# Mutating an antibody Fv against a Nostoc lysozyme inhibitor domain

The target is a C-type lysozyme inhibitor domain-containing protein from an unclassified Nostoc: MIAHFALPASADSTANLLLNLQCEGGYNVNIWKTKKSSELLYRSASSNGNLSLGKGTSQATEGVRVYKFQNGNYQYWVWDGTLDSQQSGTLEVYKDNSIQQKYACTKR

The starting Fv, numbered sequentially along each chain, is: VH: EVQLQQSGAELVKPGASVKLSCTASGFTFSNSFIHWVKQRPEQGLEWIGRIISVLDSIRYDPKFQGKATITADTSSNSAYLQVSSLTSEDTAVYYCARVDFDIDVMAYWGQGTSVTVSS VL: DIQMTQTTSSLSASLGDRVTISCRASQDIDDYLNWYQQKPDGTVKLLIYYTSRLQSGVPSRFSGSGSGTDYSLTISNLEQEDVATYFCQQNYPFPSTFGGGTKLEIK

In silico complex, binder last:
């Protein structure tokens, strides 16, 4: 059982929390930005294990922000919902540029 | 190669509704931003609204709020535009277009669907 | 809403000519101005985005310029395939709006 943590952004002196999502399938997903290098970090936790990725990029299109992370031939796209979206967040998983999984998420 | 295939021409009566389709191939539909545009010969192009299906986010030009309904079905790789309470003002060609994510612009257009409202 | 005005509704020009099509916004649109070509068969294609950036696959004889409220599309060395209607579009602020179009014919 992976412990859920809801640490405030101020509890991590080296990075700021940008996004905290609770996703289908029991995944908790966090996006952090390091204070020194402004590196984007992906952290996910579930009963099946943890995944930690760095060197993320972000892009805004029509005011919608997506955070993108690469792990070999897999890509993790974390969508930050807007005020006009009915879904507050979404995690997409790609393999070889083909979508494999899509998880609906809520912001925490 | 990115393609948007739109449904065929419609001849409809005033007061009815019509539902137009826009089916994607050659790209991942779930992360696509799809826009709808109306063209009357005398009035040029009018933006109707758009859908971002990955977030279920829909916006309309206020002029079309209540007249147009935009939906999507990820399982069929399709977006839809429904136009209700049809009048002669709704006679037009309707285009769907996909945003090029990198440049944030409506870069890829369907071929258009002609709708004729006749009494 | 931002009003986009293309005062010239139609143009006639000769092969090889240089043509400039104007577009004016009712207020500053911060260079968020795109140009589209609509062929006679109804096919629509993006030419220029963000005022002056050429879309991939578009011939270099097309160029865009402008700032603030005044923008233009220039077509140098006109070719027969350039017979079309040209639309400007502002993409900031909401809602997006289009110009009325300028129809180009080759005489």
């Amino acid at each position: 059982m992976i412990a859920h943590f809801a640490l405030p952004a101020s509890a991590d002196s080296t990075a700021n929390l940008l996004l905290n999502l609770q996703c289908e399938g029991g995944y908790n997903v966090n996006i952090w930005k390091t204070k020194k290098s402004s590196e984007l970090l992906y952290r996910s936790a579930s009963s099946n294990g943890n995944l930690s990725l760095g060197k993320g990029t972000s892009q805004a299109t029509e005011g919608v922000r997506v955070y993108k992370f690469q792990n070999g031939n897999y890509q993790y796209w974390v969508w930050d919902g807007t005020l006009d979206s009915q879904q507050s967040g979404t995690l997409e998983v790609y393999k070889d540029n083909s979508i494999q999984q899509k998880y609906a998420c809520t912001k925490r | 190669e990115v393609q948007l295939q739109q449904s065929g021409a419609e001849l409809v009566k005033p007061g009815a509704s019509v539902k137009l389709s826009c089916t994607a191939s050659g790209f991942t539909f779930s992360n696509s931003f799809i826009h709808w545009v109306k063209q009357r010969p005398e009035q040029g192009l009018e933006w109707i609204g758009r859908i971002i299906s990955v977030l279920d986010s829909i916006r309309y030009d206020p002029k079309f709020q209540g007249k147009a309904t935009i939906t999507a079905d990820t399982s069929s790789n399709s977006a839809y535009l429904q136009v209700s309470s049809l009048t002669s003002e709704d006679t037009a060609v309707y285009y769907c277009a996909r945003v090029d994510f990198d440049i944030d612009v409506m870069a890829y257009w369907g071929q258009g669907t002609s709708v004729t409202v006749s009494s | 809403d931002i009003q986009m005005t293309q005062t010239t509704s139609s143009l006639s020009a000769s092969l090889g000519d240089r043509v400039t099509i104007s577009c004016r916004a009712s207020q500053d649109i911060d260079d968020y101005l795109n140009w589209y070509q609509q062929k006679p068969d109804g096919t629509v294609k993006l030419l220029i985005y963000y005022t002056s950036r050429l879309q991939s696959g578009v011939p270099s004889r097309f160029s865009g310029s402008g700032s603030g409220t005044d923008y233009s599309l220039t077509i140098s060395n006109l070719e027969q395939e350039d017979v079309a209607t040209y639309f400007c579009q502002q993409n900031y602020p909401f809602p997006s709006t289009f110009g009325g179009g300028t129809k180009l014919e080759i005489k």

Every structure and outcome here is a computed prediction that no experiment has confirmed.

## 1. Heavy-chain F33T, L55Y and S57N

In the starting design, our first reference, F33 rests against the target's T61, E62 and W79. L55 lies over target W79, G81 and G89, and S57 hydrogen-bonds to target D84.

The variant's predicted affinity is far lower than the reference's, and no reliable binding pose emerges. Threonine probably covers too little surface and tyrosine may crowd the glycines, but the effects cannot be separated.

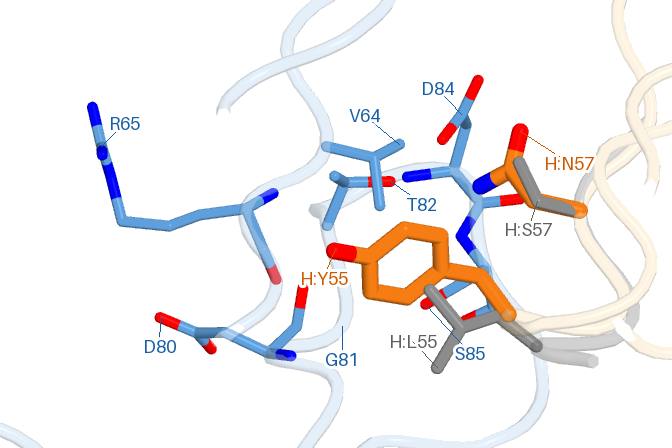
Heavy-chain L55Y and S57N laid onto the reference pose near target G81, D84 and S85, with old side chains gray, new ones orange and target residues blue. Each close-up shows one of several predicted models, with close polar atoms joined by dashes; a bond that most other predictions lack is treated as absent in the text.

## 2. Heavy-chain F29L, I52F and D56E

F29 has no consistent contact with the target, I52 grazes target E62 and V64, and D56 shares a backbone hydrogen bond with target Q86.

The binder bearing these mutations is predicted to engage the target much less tightly than the reference does. Its placement is uncertain. One possibility is that a rigid ring at 52 needs more room than the site offers.

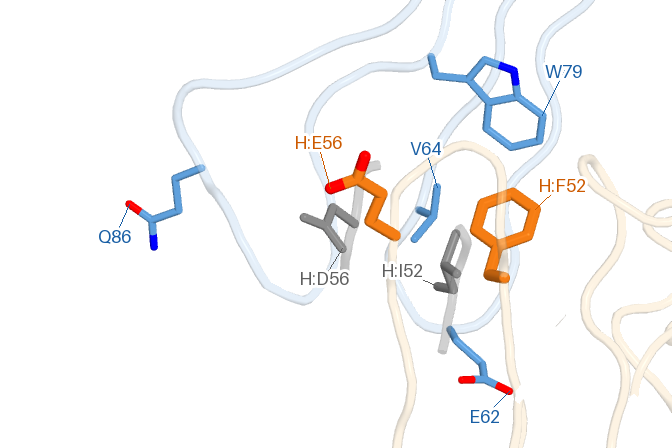
Heavy-chain I52F and D56E with target E62, V64, W79 and Q86.

## 3. Heavy-chain D56E with light-chain N91L and F94Y

Heavy-chain D56 sits against target Q86, while neither light-chain residue regularly reaches the target.

Together, these mutations yield a tighter predicted binder, which becomes the reference. Heavy-chain E56 keeps the backbone bond to Q86. Light-chain L91, Y92 and Y94 now gather around target E62, with Y94 hydrogen-bonding to it. That glutamate loses its salt bridge to heavy-chain R50, but is also relieved of the nearby negative charge of heavy-chain D104. Bringing in the light chain plausibly drives the gain, with tyrosine supplying a hydroxyl that phenylalanine lacks.

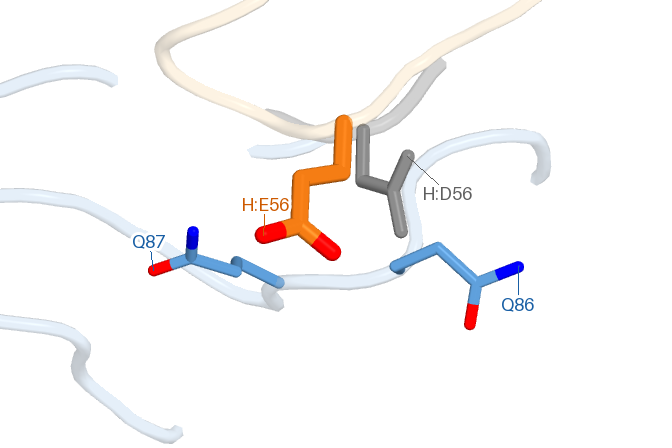
Heavy-chain D56E with target Q86 and Q87.

## 4. Heavy-chain S30R and S57R

Both serines hydrogen-bond to target acids, S30 to E92 and S57 to D84.

Predicted affinity falls far below that of the reference, and the complex has no dependable arrangement. Arginine beside an acid looks attractive, but where a serine already reaches its partner, a much longer side chain may not fit.

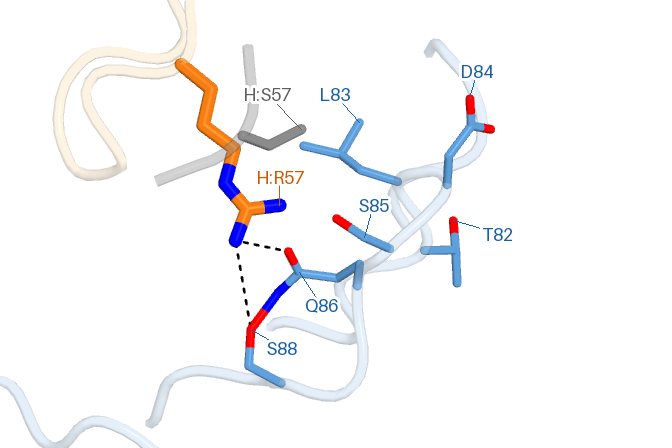
Heavy-chain S57R with target T82, D84, S85 and Q86.

## 5. Heavy-chain F101L with light-chain Y92I and Y94P

Heavy-chain F101 contacts target T61 and W79, and its backbone bonds to target Q59. Light-chain Y92 covers target E62 and G63, and light-chain Y94 hydrogen-bonds to E62.

This binder is expected to hold the target far more loosely than the reference does, and it finds no convincing pose. Each mutation removes an aromatic ring. Proline also removes the hydroxyl that bonds to E62 and may reshape the loop.

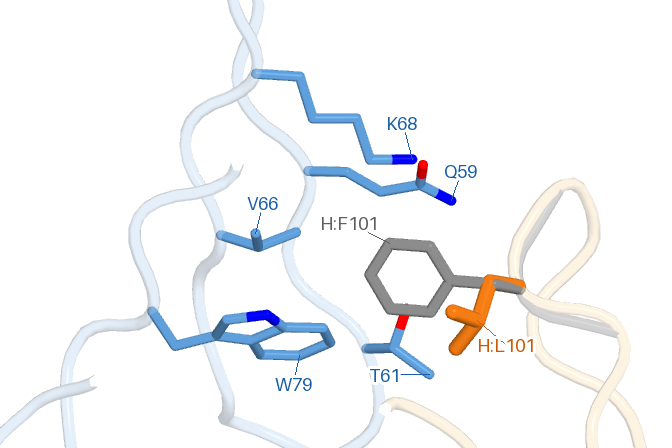
Heavy-chain F101L laid onto the reference pose near target Q59, T61, V66 and W79.

## 6. Heavy-chain I58K and R59S with light-chain Y92I

Heavy-chain I58 only brushes target D84, whereas R59 forms a salt bridge with it. Light-chain Y92 lies against target E62 and G63.

The changes yield a much looser predicted binder with an unresolved position. Serine cannot replace the salt bridge, and a lysine next door may point the wrong way to compensate. Losing the light-chain ring could add to the cost.

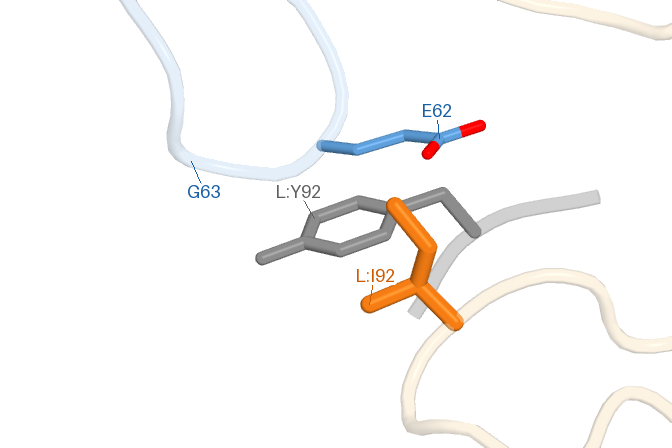
Light-chain Y92I with target E62 and G63.

## 7. Heavy-chain V54R and L55Y with light-chain L91Y

Heavy-chain V54 nestles against target W79, T90 and E92, and L55 against target W79, G81 and G89. Light-chain L91 touches target E62.

Modelled affinity is far lower than the reference's, with no trustworthy pose. All the replacements are larger, so crowding is a reasonable guess. L55Y also appears in variant 1, though again in company.

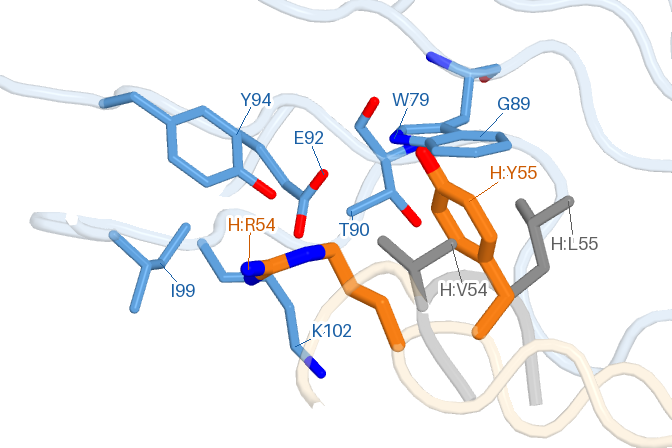
Heavy-chain V54R and L55Y laid onto the reference pose near target W79, G89, T90 and E92.

## 8. Heavy-chain T28V, F33N and S57Q

T28 touches the target's Y94 and I99, F33 spans target T61, E62, V64 and W79, and S57 hydrogen-bonds to target D84.

The binder carrying these mutations is predicted to engage much more weakly than the reference, and its docking is unclear. A small, polar asparagine seems a poor substitute for the broad ring at 33, though the other changes may contribute.

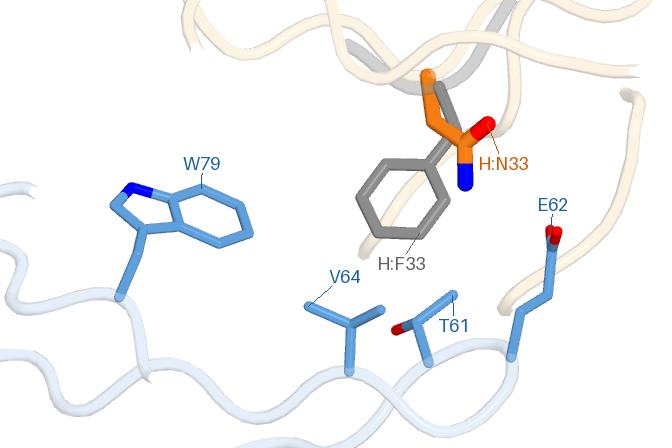
Heavy-chain F33N laid onto the reference pose near target T61, E62, V64 and W79.

## 9. Heavy-chain E56L and D104S with light-chain Y92F

Heavy-chain E56 bonds through its backbone to target Q86, and D104 hydrogen-bonds to target Q59 and T61. Light-chain Y92 contacts target E62 and G63.

These mutations give a tighter predicted binder, and it takes over as the reference. Heavy-chain S104 keeps a hydrogen bond to T61, light-chain F92 stays against E62, and heavy-chain L56 has no persistent contact. The contacts alone do not explain the gain. Shedding negative charge near target E62 and D84 may help.

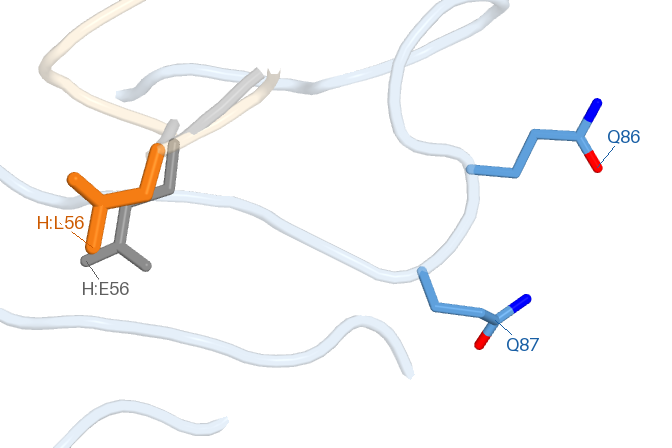
Heavy-chain E56L with target Q86 and Q87.

## 10. Heavy-chain F101G and S104A

F101 lies across target Q59, T61, V66 and W79, and S104 hydrogen-bonds to T61.

Against the reference, computed affinity drops sharply and no clear pose remains. Glycine removes the whole ring and makes the loop more flexible, while alanine removes the bonding hydroxyl. Either loss could unsettle CDR-H3.

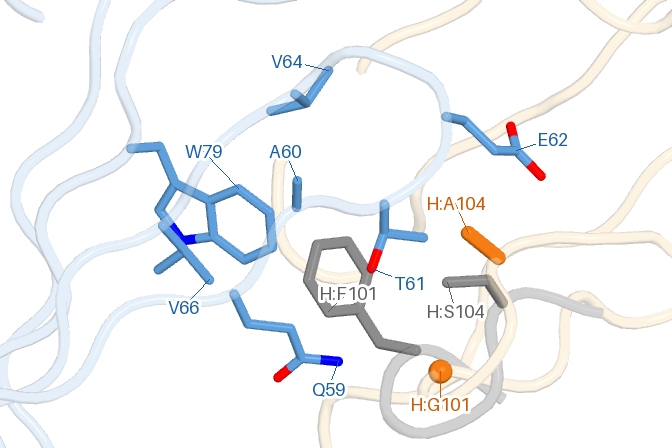
Heavy-chain F101G and S104A with target Q59, T61, V66 and W79.

## 11. Heavy-chain F33Q and L55E with light-chain Y94L

Heavy-chain F33 covers target T61, E62, V64 and W79, and L55 now touches target V64 and G89. Light-chain Y94 hydrogen-bonds to target E62.

This binder is predicted to grip far less tightly than the reference does, without a credible pose. The heavy-chain changes put polar groups on largely nonpolar surface, where burying them is probably costly. Leucine also cannot make the tyrosine's hydrogen bond.

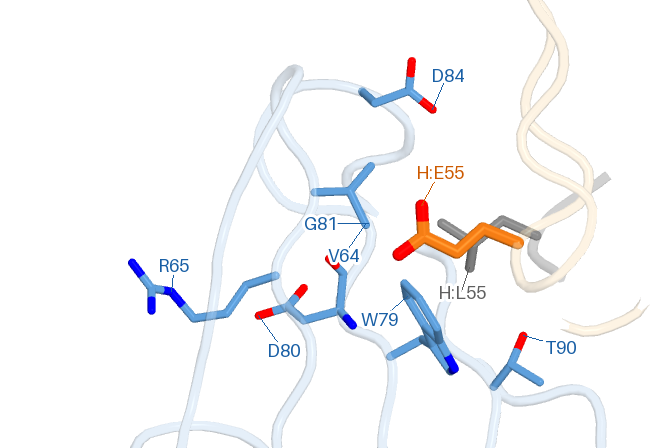
Heavy-chain L55E laid onto the reference pose near target V64, W79, G81 and D84.

## 12. Heavy-chain N31V and V99Y with light-chain F92W

Heavy-chain N31 leans on target W77 and W79 and hydrogen-bonds to the target's Y94. Heavy-chain V99 skims target E62, which light-chain F92 also contacts.

The mutations produce a far looser predicted binder that cannot be placed with confidence. Valine lacks the amide that bonds to the target's Y94, and the larger rings may overfill the space around E62.

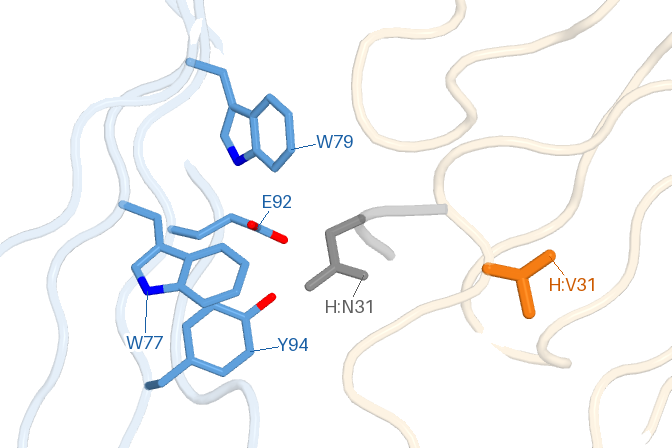
Heavy-chain N31V laid onto the reference pose near target W77, W79, E92 and Y94.

## 13. Heavy-chain S30R and I52L with light-chain L91N

Heavy-chain S30 hydrogen-bonds to target E92, and I52 lightly touches target V64 and D84. Light-chain L91, which returns here to its original asparagine, rests on target E62.

Predicted affinity is much lower than the reference's, and the pose is undetermined. S30R is shared with variant 4, which makes it a suspect, but giving up the leucine's contact with E62 could also matter.

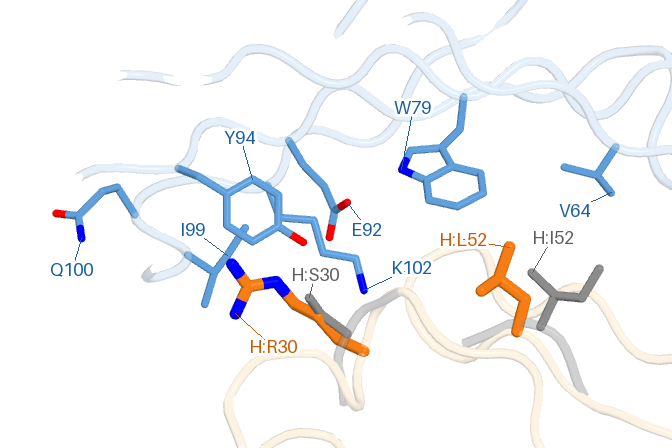
Heavy-chain S30R and I52L laid onto the reference pose near target V64, W79, E92 and K102.

## 14. Heavy-chain F101T and S104I

F101 spreads over target Q59, T61, V66 and W79, beside the hydrogen bond from S104 to T61.

The binder with this pair is modelled as engaging far less tightly than the reference, with no settled orientation. Threonine probably cannot span the ring's footprint, and isoleucine adds bulk with no hydroxyl. As in variant 10, the two positions change together, so the blame cannot be divided.

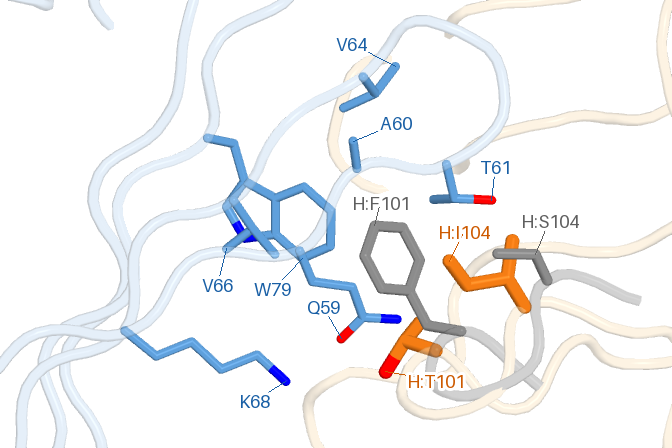
Heavy-chain F101T and S104I with target Q59, T61, V66 and W79.

## 15. Heavy-chain N31Y, V54D and S104T

N31 contacts target W77, W79 and Y94, V54 sits against target W79, T90 and E92, and S104 bonds to target T61.

Applied to the reference, these mutations give a much weaker predicted binder with no reliable pose. Aspartate at 54 would put a negative charge beside E92, a likely penalty. Tyrosine may also be too big for position 31.

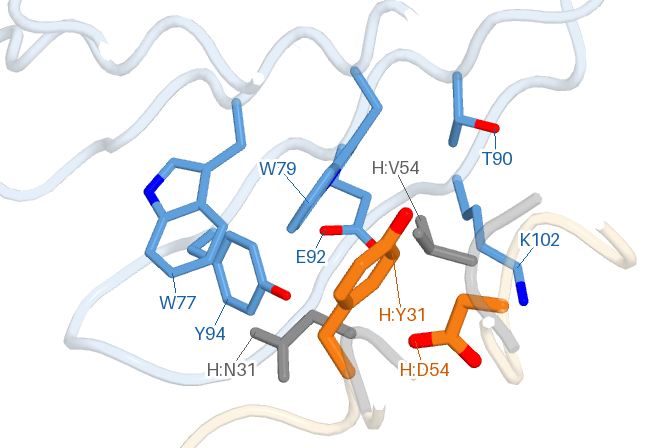
Heavy-chain N31Y and V54D with target W77, W79, E92 and Y94.

## 16. Heavy-chain F29I and I52L

F29 makes no lasting target contact, and I52 only just reaches target V64 and D84.

Predicted affinity is higher than the reference's, so this variant is carried forward. L52 now fits against target V64 and W79, while I29 stays out of contact. Heavy-chain F33 lets go of W79, and S57 loses its hydrogen bond to D84. Leucine branches farther from the backbone than isoleucine, which may suit this nonpolar patch, though F29I could help indirectly. I52L is also in variant 13, so its companions there probably account for that loss.

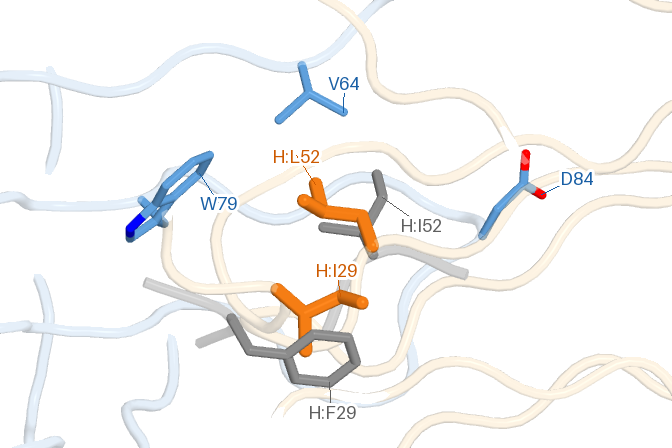
Heavy-chain I52L and F29I with target V64, W79 and D84.

## 17. Heavy-chain F33H with light-chain F92R

Heavy-chain F33 contacts target T61, E62 and V64, and light-chain F92 also lies against E62.

The binder bearing both is predicted to engage much less tightly than the reference does. H33 keeps the same neighbours, and R92 adds a salt bridge to E62. However, light-chain L91 and Y94 no longer press against E62, and heavy-chain F101 loses target W79. The new charge pair apparently does not repay the lost packing.

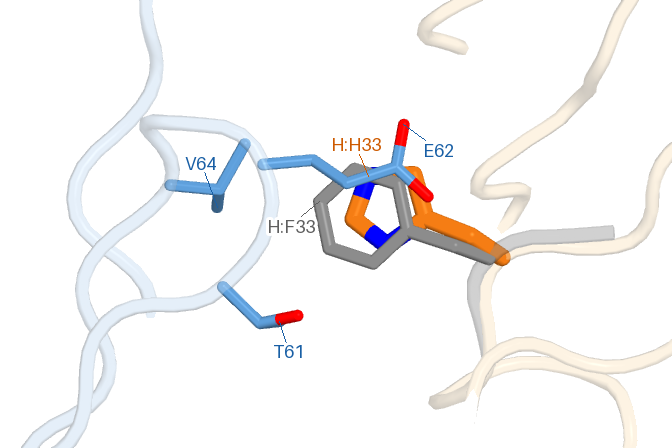
Heavy-chain F33H with target T61, E62 and V64.

## 18. Heavy-chain F33L, S57L and D102G

F33 meets target T61, E62 and V64, S57 touches target S85, and D102 hydrogen-bonds to target Q59.

These mutations yield a far looser predicted binder than the reference. L33 no longer reaches V64, L57 touches D84 as well as S85, and G102 bonds through its backbone to T61. Heavy-chain L55 and F101 pick up new neighbours, but V54 and L55 lose their backbone bonds to target Q87. The loops seem to shift, trading well-aligned hydrogen bonds for less useful contacts.

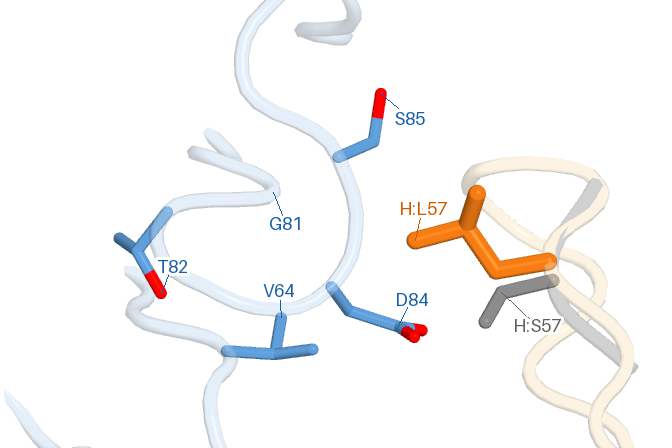
Heavy-chain S57L with target G81, T82, D84 and S85.

## The resulting design

Variant 16 is the best overall, with a confidently modelled interface and far better predicted binding than the start. It carries heavy-chain F29I, I52L, D56L and D104S, and light-chain N91L, Y92F and F94Y.

Its sequence is: VH: EVQLQQSGAELVKPGASVKLSCTASGFTISNSFIHWVKQRPEQGLEWIGRILSVLLSIRYDPKFQGKATITADTSSNSAYLQVSSLTSEDTAVYYCARVDFDISVMAYWGQGTSVTVSS VL: DIQMTQTTSSLSASLGDRVTISCRASQDIDDYLNWYQQKPDGTVKLLIYYTSRLQSGVPSRFSGSGSGTDYSLTISNLEQEDVATYFCQQLFPYPSTFGGGTKLEIK

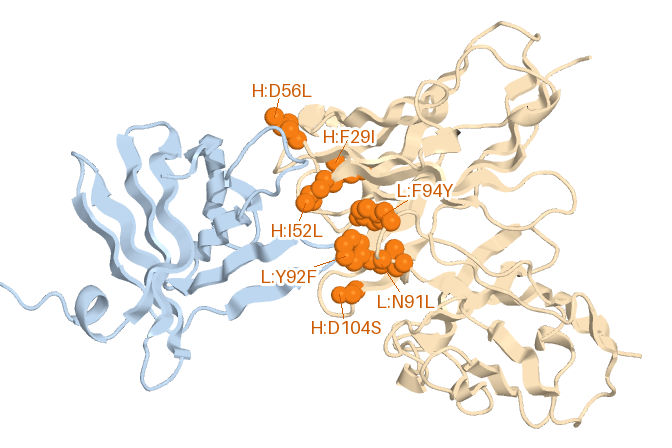
The final complex, with the target pale blue, the binder pale orange and side chains that differ from the start shown as orange spheres.

## What this target wants

Mutations always come in groups here, so each single-position preference is an inference.

The predictions favor nonpolar cover around target W79, V64 and T61: phenylalanines at heavy-chain 33 and 101, and aliphatic L52, V54 and L55. Backbone hydrogen bonds from heavy-chain 54 to 56 anchor that loop to target Q86, Q87 and T90.

Target E62 appears best served by light-chain L91, F92 and Y94 around it, with hydrogen bonds from that tyrosine and heavy-chain H35. Heavy-chain R59 supplies the salt bridge to target D84. Compact polar side chains suit the rest: heavy-chain N31 for target Y94, D102 for target Q59, S104 for target T61, and serines at 30 and 57.

The predictions argue against shrinking the heavy-chain rings, putting bulk or charge at heavy-chain 54 and 55, and adding arginine simply because a target acid is nearby.